User: Which surface of the target does this minibinder cover? The target is a bacterial D-alanine--D-alanine ligase.

Target sequence: MSKKRICLLFGGKSGEHEISLQSAKAVHEALDKNKYDITLIGIDKTGRWFLGEGATYLLQAEDYKTTQLNTAAMQAVVPAPEAGAASLVAKNNGQEVGTIDLVMPIMHGPFGEDGKLQGMLECLGVPYVFSGVLASALGMNKYKAKLVASKAGLKTAADIALTRGADFNLENIISELSLPVVVKPNELGSSVGMTIAKTKEELERGMEIAFKHDEQIILEQFIAGRELTVPVMGNNPAAPLPVIEIIPKVSAWFDYKAKYESGGSDEVCPAQIPDEIKQRAQADAVKIFQALGCADLARVDFIWSKEDNNLYFLEINTIPGLTSASLTPKAAQAAGMSFSEFLDKLIELAVARQKNKKTIRKL

Starting binder: MGLTREELLDLVRSGFYGSAYPNARERDAFFSSLEAVVRSPGYDVDAIIAQAEALRDAHEDEDFRDMADLFVLRLKGARDAS

Backbone model:
Amino acid sequence: MSKKRICLLFGGKSGEHEISLQSAKAVHEALDKNKYDITLIGIDKTGRWFLGEGATYLLQAEDYKTTQLNTAAMQAVVPAPEAGAASLVAKNNGQEVGTIDLVMPIMHGPFGEDGKLQGMLECLGVPYVFSGVLASALGMNKYKAKLVASKAGLKTAADIALTRGADFNLENIISELSLPVVVKPNELGSSVGMTIAKTKEELERGMEIAFKHDEQIILEQFIAGRELTVPVMGNNPAAPLPVIEIIPKVSAWFDYKAKYESGGSDEVCPAQIPDEIKQRAQADAVKIFQALGCADLARVDFIWSKEDNNLYFLEINTIPGLTSASLTPKAAQAAGMSFSEFLDKLIELAVARQKNKKTIRKL
Amino acid sequence: MGLTREELLDLVRSGFYGSAYPNARERDAFFSSLEAVVRSPGYDVDAIIAQAEALRDAHEDEDFRDMADLFVLRLKGARDAS
Repeated sequence: MSKKRICLLFGGKSGEHEISLQSAKAVHEALDKNKYDITLIGIDKTGRWFLGEGATYLLQAEDYKTTQLNTAAMQAVVPAPEAGAASLVAKNNGQEVGTIDLVMPIMHGPFGEDGKLQGMLECLGVPYVFSGVLASALGMNKYKAKLVASKAGLKTAADIALTRGADFNLENIISELSLPVVVKPNELGSSVGMTIAKTKEELERGMEIAFKHDEQIILEQFIAGRELTVPVMGNNPAAPLPVIEIIPKVSAWFDYKAKYESGGSDEVCPAQIPDEIKQRAQADAVKIFQALGCADLARVDFIWSKEDNNLYFLEINTIPGLTSASLTPKAAQAAGMSFSEFLDKLIELAVARQKNKKTIRKL
Repeated sequence: MGLTREELLDLVRSGFYGSAYPNARERDAFFSSLEAVVRSPGYDVDAIIAQAEALRDAHEDEDFRDMADLFVLRLKGARDAS
């Protein structure tokens, strides 16, 4: 019996390229090489695909600040369409260089987390980990994810979606949402292009900035409270992992650095919160996971409001960060799984889901 | 008069969520430069605004300029409300 051939697919065009490389490194180091044959496929910032060589990482340095794809040690490849099983073809001579049983896409943000990559993998007939096309697209679209969450019975902050060029009235926006107003690109992760506007002038400027990053933006009522995040793992059934609370260290407000880098926040898992709140957060996380049709793993973010004691759904991450400092591996460890065991379970979920998919009659 | 030194320190140190500029070292340098003006003997909010505007205007990256511009608006808003 041969080892299962797992492709780690990482990098990509988005602003989260460097985090993707760090996650892929951590996953590669943790995967049991006695169980899996690992193929490393890096995607550079222009979208070109490169095959990594064995234990050679695509990273030039160990430091996240200088992390970049090392294409000099790689072979340029393309995926082979219509093979039935995934194949890779060397770009320089057309030779088939590998076959893949399962892709684990460790690509965050646009392209990798929004359904585009998933659609390509579906066209290639390649099994893959995480959510499919529709759930990924819905999860990346903040406005639509909130519509689905609301239909599923979750609370969401009041919001207004605007398309570039649409008519609007700033006084009406402020009347409906009240300052502060959160302004952000609709389909962009992290804090890029986001503003917490405390004045009308900041709101107008924040909208201009957000529109540099997306054709549609979302304006939200600001919810003051404690940030909770809940990973959900499984496929019918899906089960929540322990709740994590994110406590900012260096400022009254989170930025990109505080959320993704060590030293920017305290990440308490299990969260030190009342059992009732913990159970509500976990139940709500499973609800939105299921309502969006997510698969295998996702991480759901909430604000626990100090004003009204409600949990407000913020967003869902269908390919959450998987570095050693990332939230989901911490929650798995609090549930008694090593990172290696967590990854084994994730692979098992994807394999089982793919087998069940093959038993469904298609018209 | 206006904002106290403590109020200005709180404003500068609170960070500024919504930075479109991902380079943490340059963000930290921007805010550290402003904090240095706040701590100077002759501080006032207009001096801090002027420093933020100078750093904004000297930088080539549009995302850095947007971050700095938003913080200038924050400072002006706080000044005008005091």

Reply: It covers the target's loop and strand around Met194 and Ile196, the neighbouring helix bearing Glu202, Arg205, Ile209 and Lys212, and a patch around Trp253. All structures and binding outcomes here are computed predictions, with no assay behind them.

User: What happens with the binder mutations arginine 27 to lysine and aspartate 63 to methionine?

Reply: Arg27, in helix 2, has no stable target contact, and Asp63, in helix 4, grazes the target's His213. The variant scores level with the starting design, which remains the template. Lys27 forms a salt bridge with the target's Glu261 and Met63 brushes Val192 and His213, for no net benefit.

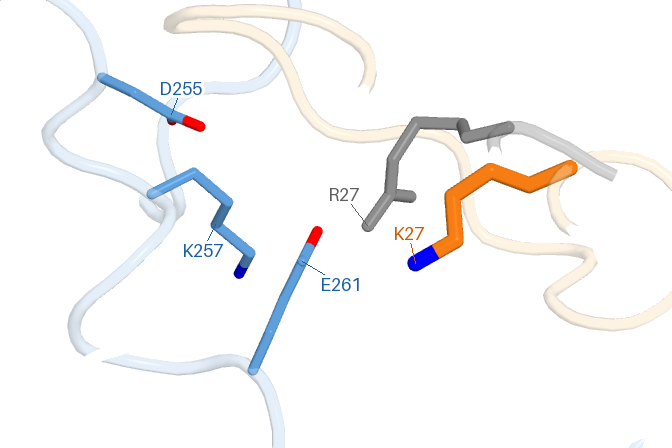
Arginine 27 to lysine beside Asp255, Lys257 and Glu261, with the old side chain gray, the new one orange and target residues blue. These views use one predicted model apiece and draw its polar contacts as dashes; the text counts only contacts that most of the models share.

User: And arginine 25 to glycine?

Reply: Arg25, in binder helix 2, lightly touches the target's Lys65. Predicted affinity is about unchanged, so the template stays. Gly25 makes no lasting contact, suggesting that this touch between like charges contributes little.

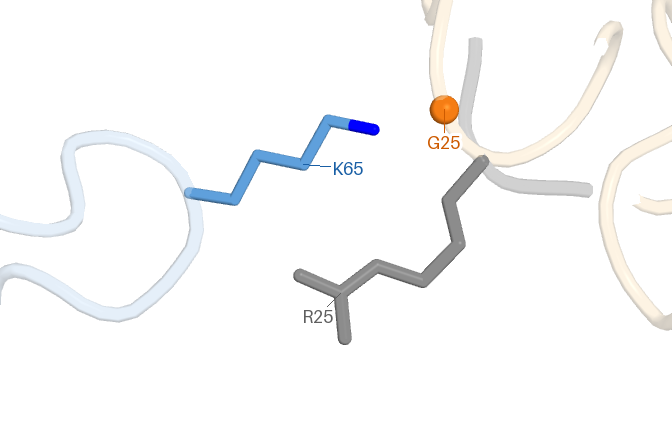
Arginine 25 to glycine, with the target's Lys65.

User: What about arginine 27 to tyrosine?

Reply: The template's Arg27 has no steady partner on the target. The score hardly moves, and the mutation is dropped. Tyr27 finds no partner either, and with lysine also tolerated, this position seems peripheral.

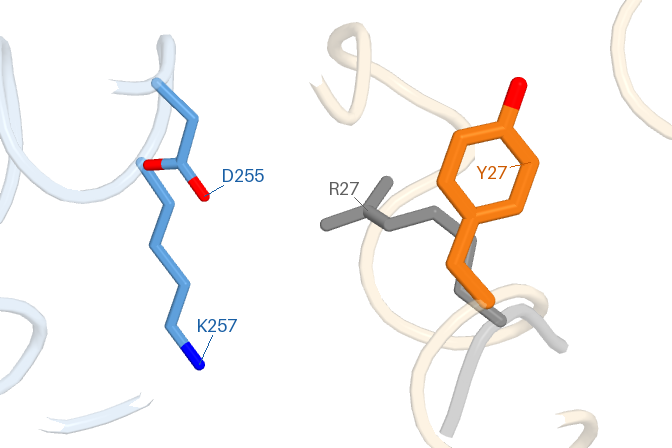
Arginine 27 to tyrosine, with the target's Asp255 and Lys257.

User: How does tyrosine 21 to phenylalanine fare?

Reply: Tyr21 sits in the loop after binder helix 1, without steady target contact. Predicted affinity rises, and this variant becomes the template. The binder shifts on the target, but Phe21 makes no steady contact either, so the contacts leave the gain unexplained.

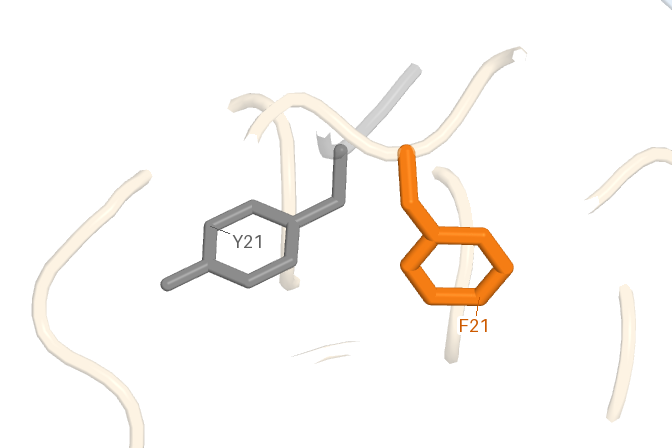
Tyrosine 21 to phenylalanine, with no target residue close enough to draw.

User: Next door, alanine 20 to glycine?

Reply: Ala20, in the same binder loop, rests against the target's Ser191. The variant is superior by the score and is carried forward. Gly20 makes backbone-to-backbone hydrogen bonds with the target's Gly193 and Met194, while binder Tyr17 gains packing against Pro248. Losing the methyl group probably gives the loop the room and flexibility to pair with the target's main chain.

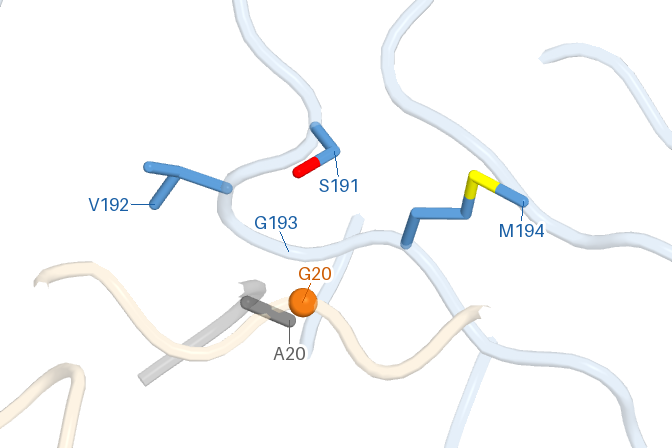
Alanine 20 to glycine, with the target's Ser191, Val192, Gly193 and Met194.

User: What does serine 32 to alanine do?

Reply: Ser32, in binder helix 2, just reaches the target's Trp253. The variant scores about the same as the template and is not kept. Ala32 has no stable contact, so the serine's faint touch appears dispensable.

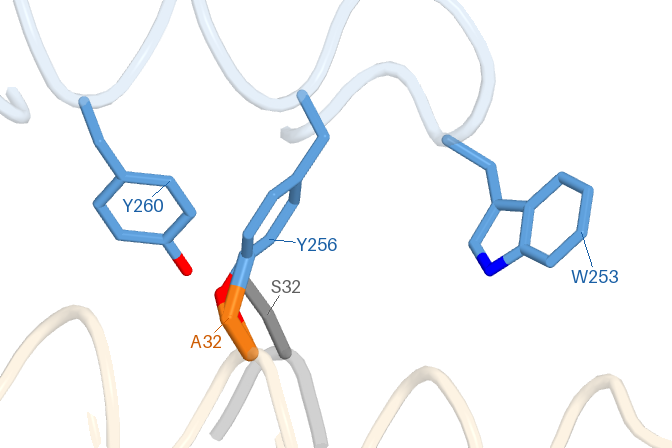
Serine 32 to alanine, with the target's Trp253, Tyr256 and Tyr260.

User: And arginine 13 to leucine together with glycine 20 to serine?

Reply: Arg13, in binder helix 1, lies against the target's Val250 and Phe254, and Gly20 bonds to the backbone of Gly193 and Met194. Predicted affinity falls, so the template stands. Leu13 only skims the target's Ala252. Ser20 packs against Ser191 and Met194 and hydrogen bonds to their backbone, but the Gly193 pairing is gone. Either the reduced packing at 13 or a side chain at 20 could be responsible.

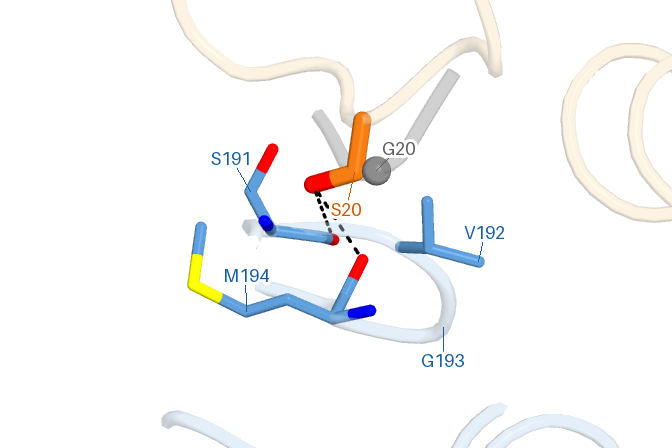
Glycine 20 to serine, with the target's Ser191, Val192, Gly193 and Met194.

User: What about leucine 70 to lysine?

Reply: Leu70, in binder helix 4, nestles among the target's Thr195, Glu202, Arg205 and Ile209. This variant scores far below the template and is discarded. The prediction gives no reliable placement for the binder, so new contacts cannot be read. Plausibly, a partly buried positive charge is costly beside Ile209 and the positive Arg205.

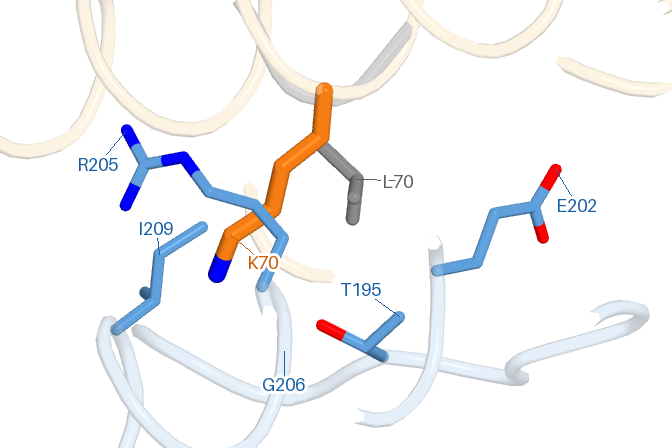
Leucine 70 to lysine, laid onto the earlier design's pose, with the target's Thr195, Glu202, Arg205, Gly206 and Ile209.

User: How about serine 19 to leucine with serine 32 to isoleucine?

Reply: Ser19, in the binder loop, grazes the target's Ser191 and Met194, and Ser32 grazes Trp253. Together the mutations raise predicted affinity, giving a new template. Leu19 packs against the target's Thr195, and Ile32 against Trp253 and Tyr256. Binder Gly18 also gains a backbone hydrogen bond with Ile196. Larger nonpolar side chains likely cover surface that the serines could hardly reach, though neither mutation can be credited alone.

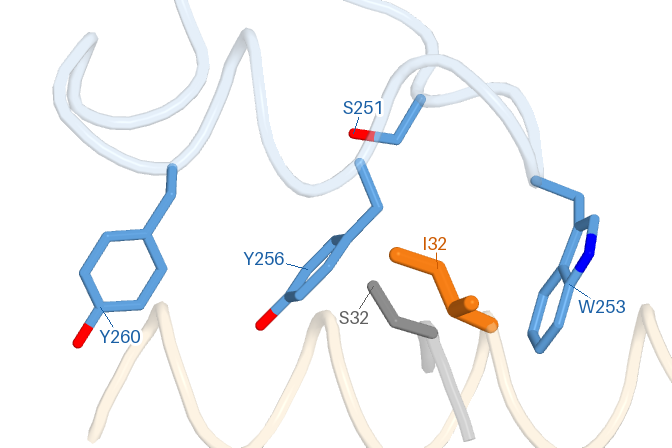
Serine 32 to isoleucine, with the target's Ser251, Trp253, Tyr256 and Tyr260.

User: And phenylalanine 16 to tyrosine with leucine 70 to valine?

Reply: Phe16, in binder helix 1, has no steady contact, while Leu70 packs against the target's Thr195, Glu202, Arg205 and Ile209. The variant scores above the template and replaces it. Tyr16 lies against the target's Tyr260 and Gly264, and Val70 touches the leucine's partners only lightly. As the binder shifts, its Asp28 and Phe31 also meet Tyr260. Packing around that ring may outweigh the looser fit at 70, but the two effects cannot be separated.

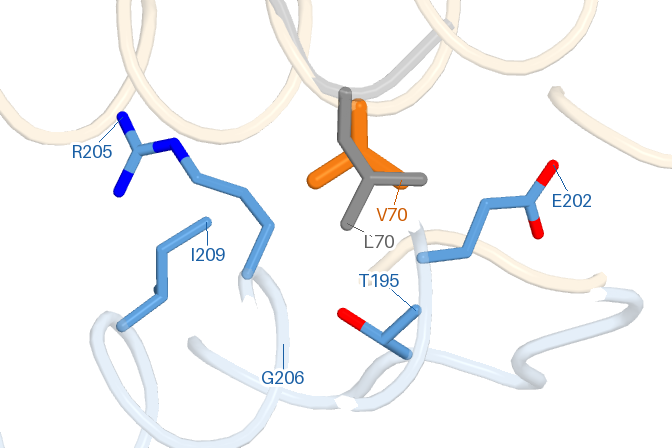
Leucine 70 to valine, with the target's Thr195, Glu202, Arg205, Gly206 and Ile209.

User: What comes of glycine 18 to leucine?

Reply: Gly18, in binder helix 1, hydrogen bonds backbone to backbone with the target's Ile196. Predicted affinity falls sharply, and the glycine stays. Leu18 keeps that bond and adds packing against Ile196, but the binder moves. Its Tyr16 leaves the target's Tyr260, and its Tyr17 loses Pro248 and the hydrogen bond to the Lys249 backbone. The added bulk probably pushes these tyrosines out of place.

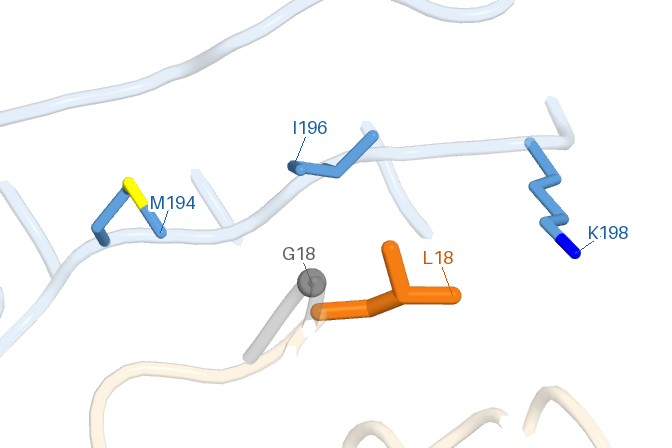
Glycine 18 to leucine, with the target's Met194, Ile196 and Lys198.

User: And leucine 19 to glutamine?

Reply: The binder's Leu19 rests on the target's Thr195. By the score this variant is inferior, so the leucine is retained. Gln19 instead packs against Ile196 and hydrogen bonds to its backbone. Binder Tyr17 gains a hydrogen bond to the target's Glu227 but loses those to the Lys249 and Gly264 backbone, and Tyr16 comes off Tyr260. The polar side chain seems to favor a pose that gives up more than it gains.

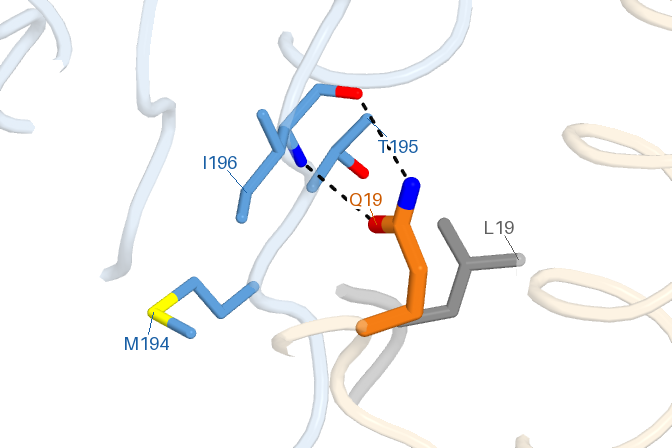
Leucine 19 to glutamine, with the target's Met194, Thr195 and Ile196.

User: What about leucine 19 to lysine with leucine 73 to phenylalanine?

Reply: Leu19 contacts the target's Thr195, and Leu73, in binder helix 4, leans on Arg205. The pair scores well below the template, a large drop, and is set aside. Lys19 forms a salt bridge with the target's Glu227, packs against Met194 and hydrogen bonds through its backbone to Ser191. Phe73 lies against Glu201 and Arg205. Binder Tyr16 again loses Tyr260, and Tyr17 loses Gly264. The resemblance to the glutamine variant suggests a cost at 19, though Phe73 may share the blame.

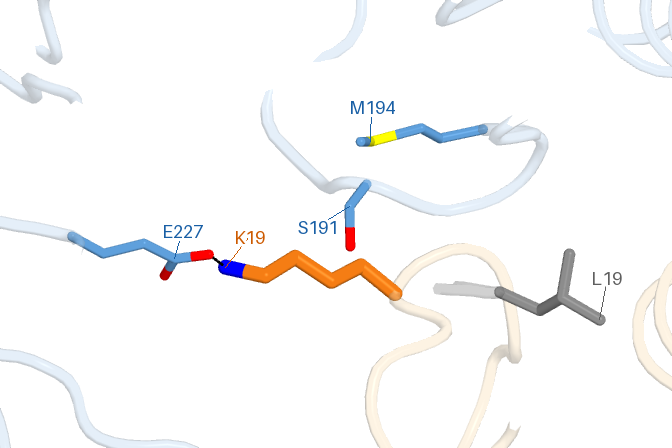
Leucine 19 to lysine, with the old binder laid onto the new pose and the target's Ser191, Met194 and Glu227.

User: Which design is best overall?

Reply: The template carrying Tyr16, Leu19, Gly20, Phe21, Ile32 and Val70. It scores far above the starting design, and its interface is predicted with confidence.

Final binder: MGLTREELLDLVRSGYYGLGFPNARERDAFFISLEAVVRSPGYDVDAIIAQAEALRDAHEDEDFRDMADVFVLRLKGARDAS

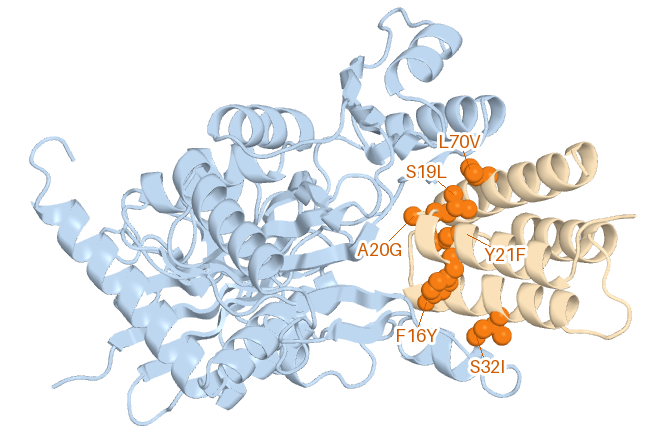
The whole final complex, with the target pale blue, the binder pale orange and side chains that differ from the start as orange spheres.

User: So what does this target want from a binder?

Reply: The predictions favor glycines at binder positions 18 and 20, pairing with the backbone of the target's Ile196, Gly193 and Met194, and a nonpolar leucine between them on Thr195. Binder Tyr16, Phe31 and Ile32 offer aromatic or nonpolar surface to the target's Tyr260, while Tyr17 packs against Pro248 and bonds to the Lys249 and Gly264 backbone. Phenylalanine is preferred to tyrosine at 21, for unclear reasons.

On binder helix 4, leucine or valine is accommodated at 70. Glu62, Asp66 and Asp69 complement the target's Lys212 and Arg205, and Arg74 pairs with Glu202, although no variant tests these charged positions.

The predictions argue against bulk at 18, long polar or charged side chains at 19, and lysine at 70. They also disfavor gaining a hydrogen bond or salt bridge at the cost of displacing the binder's Tyr16 and Tyr17.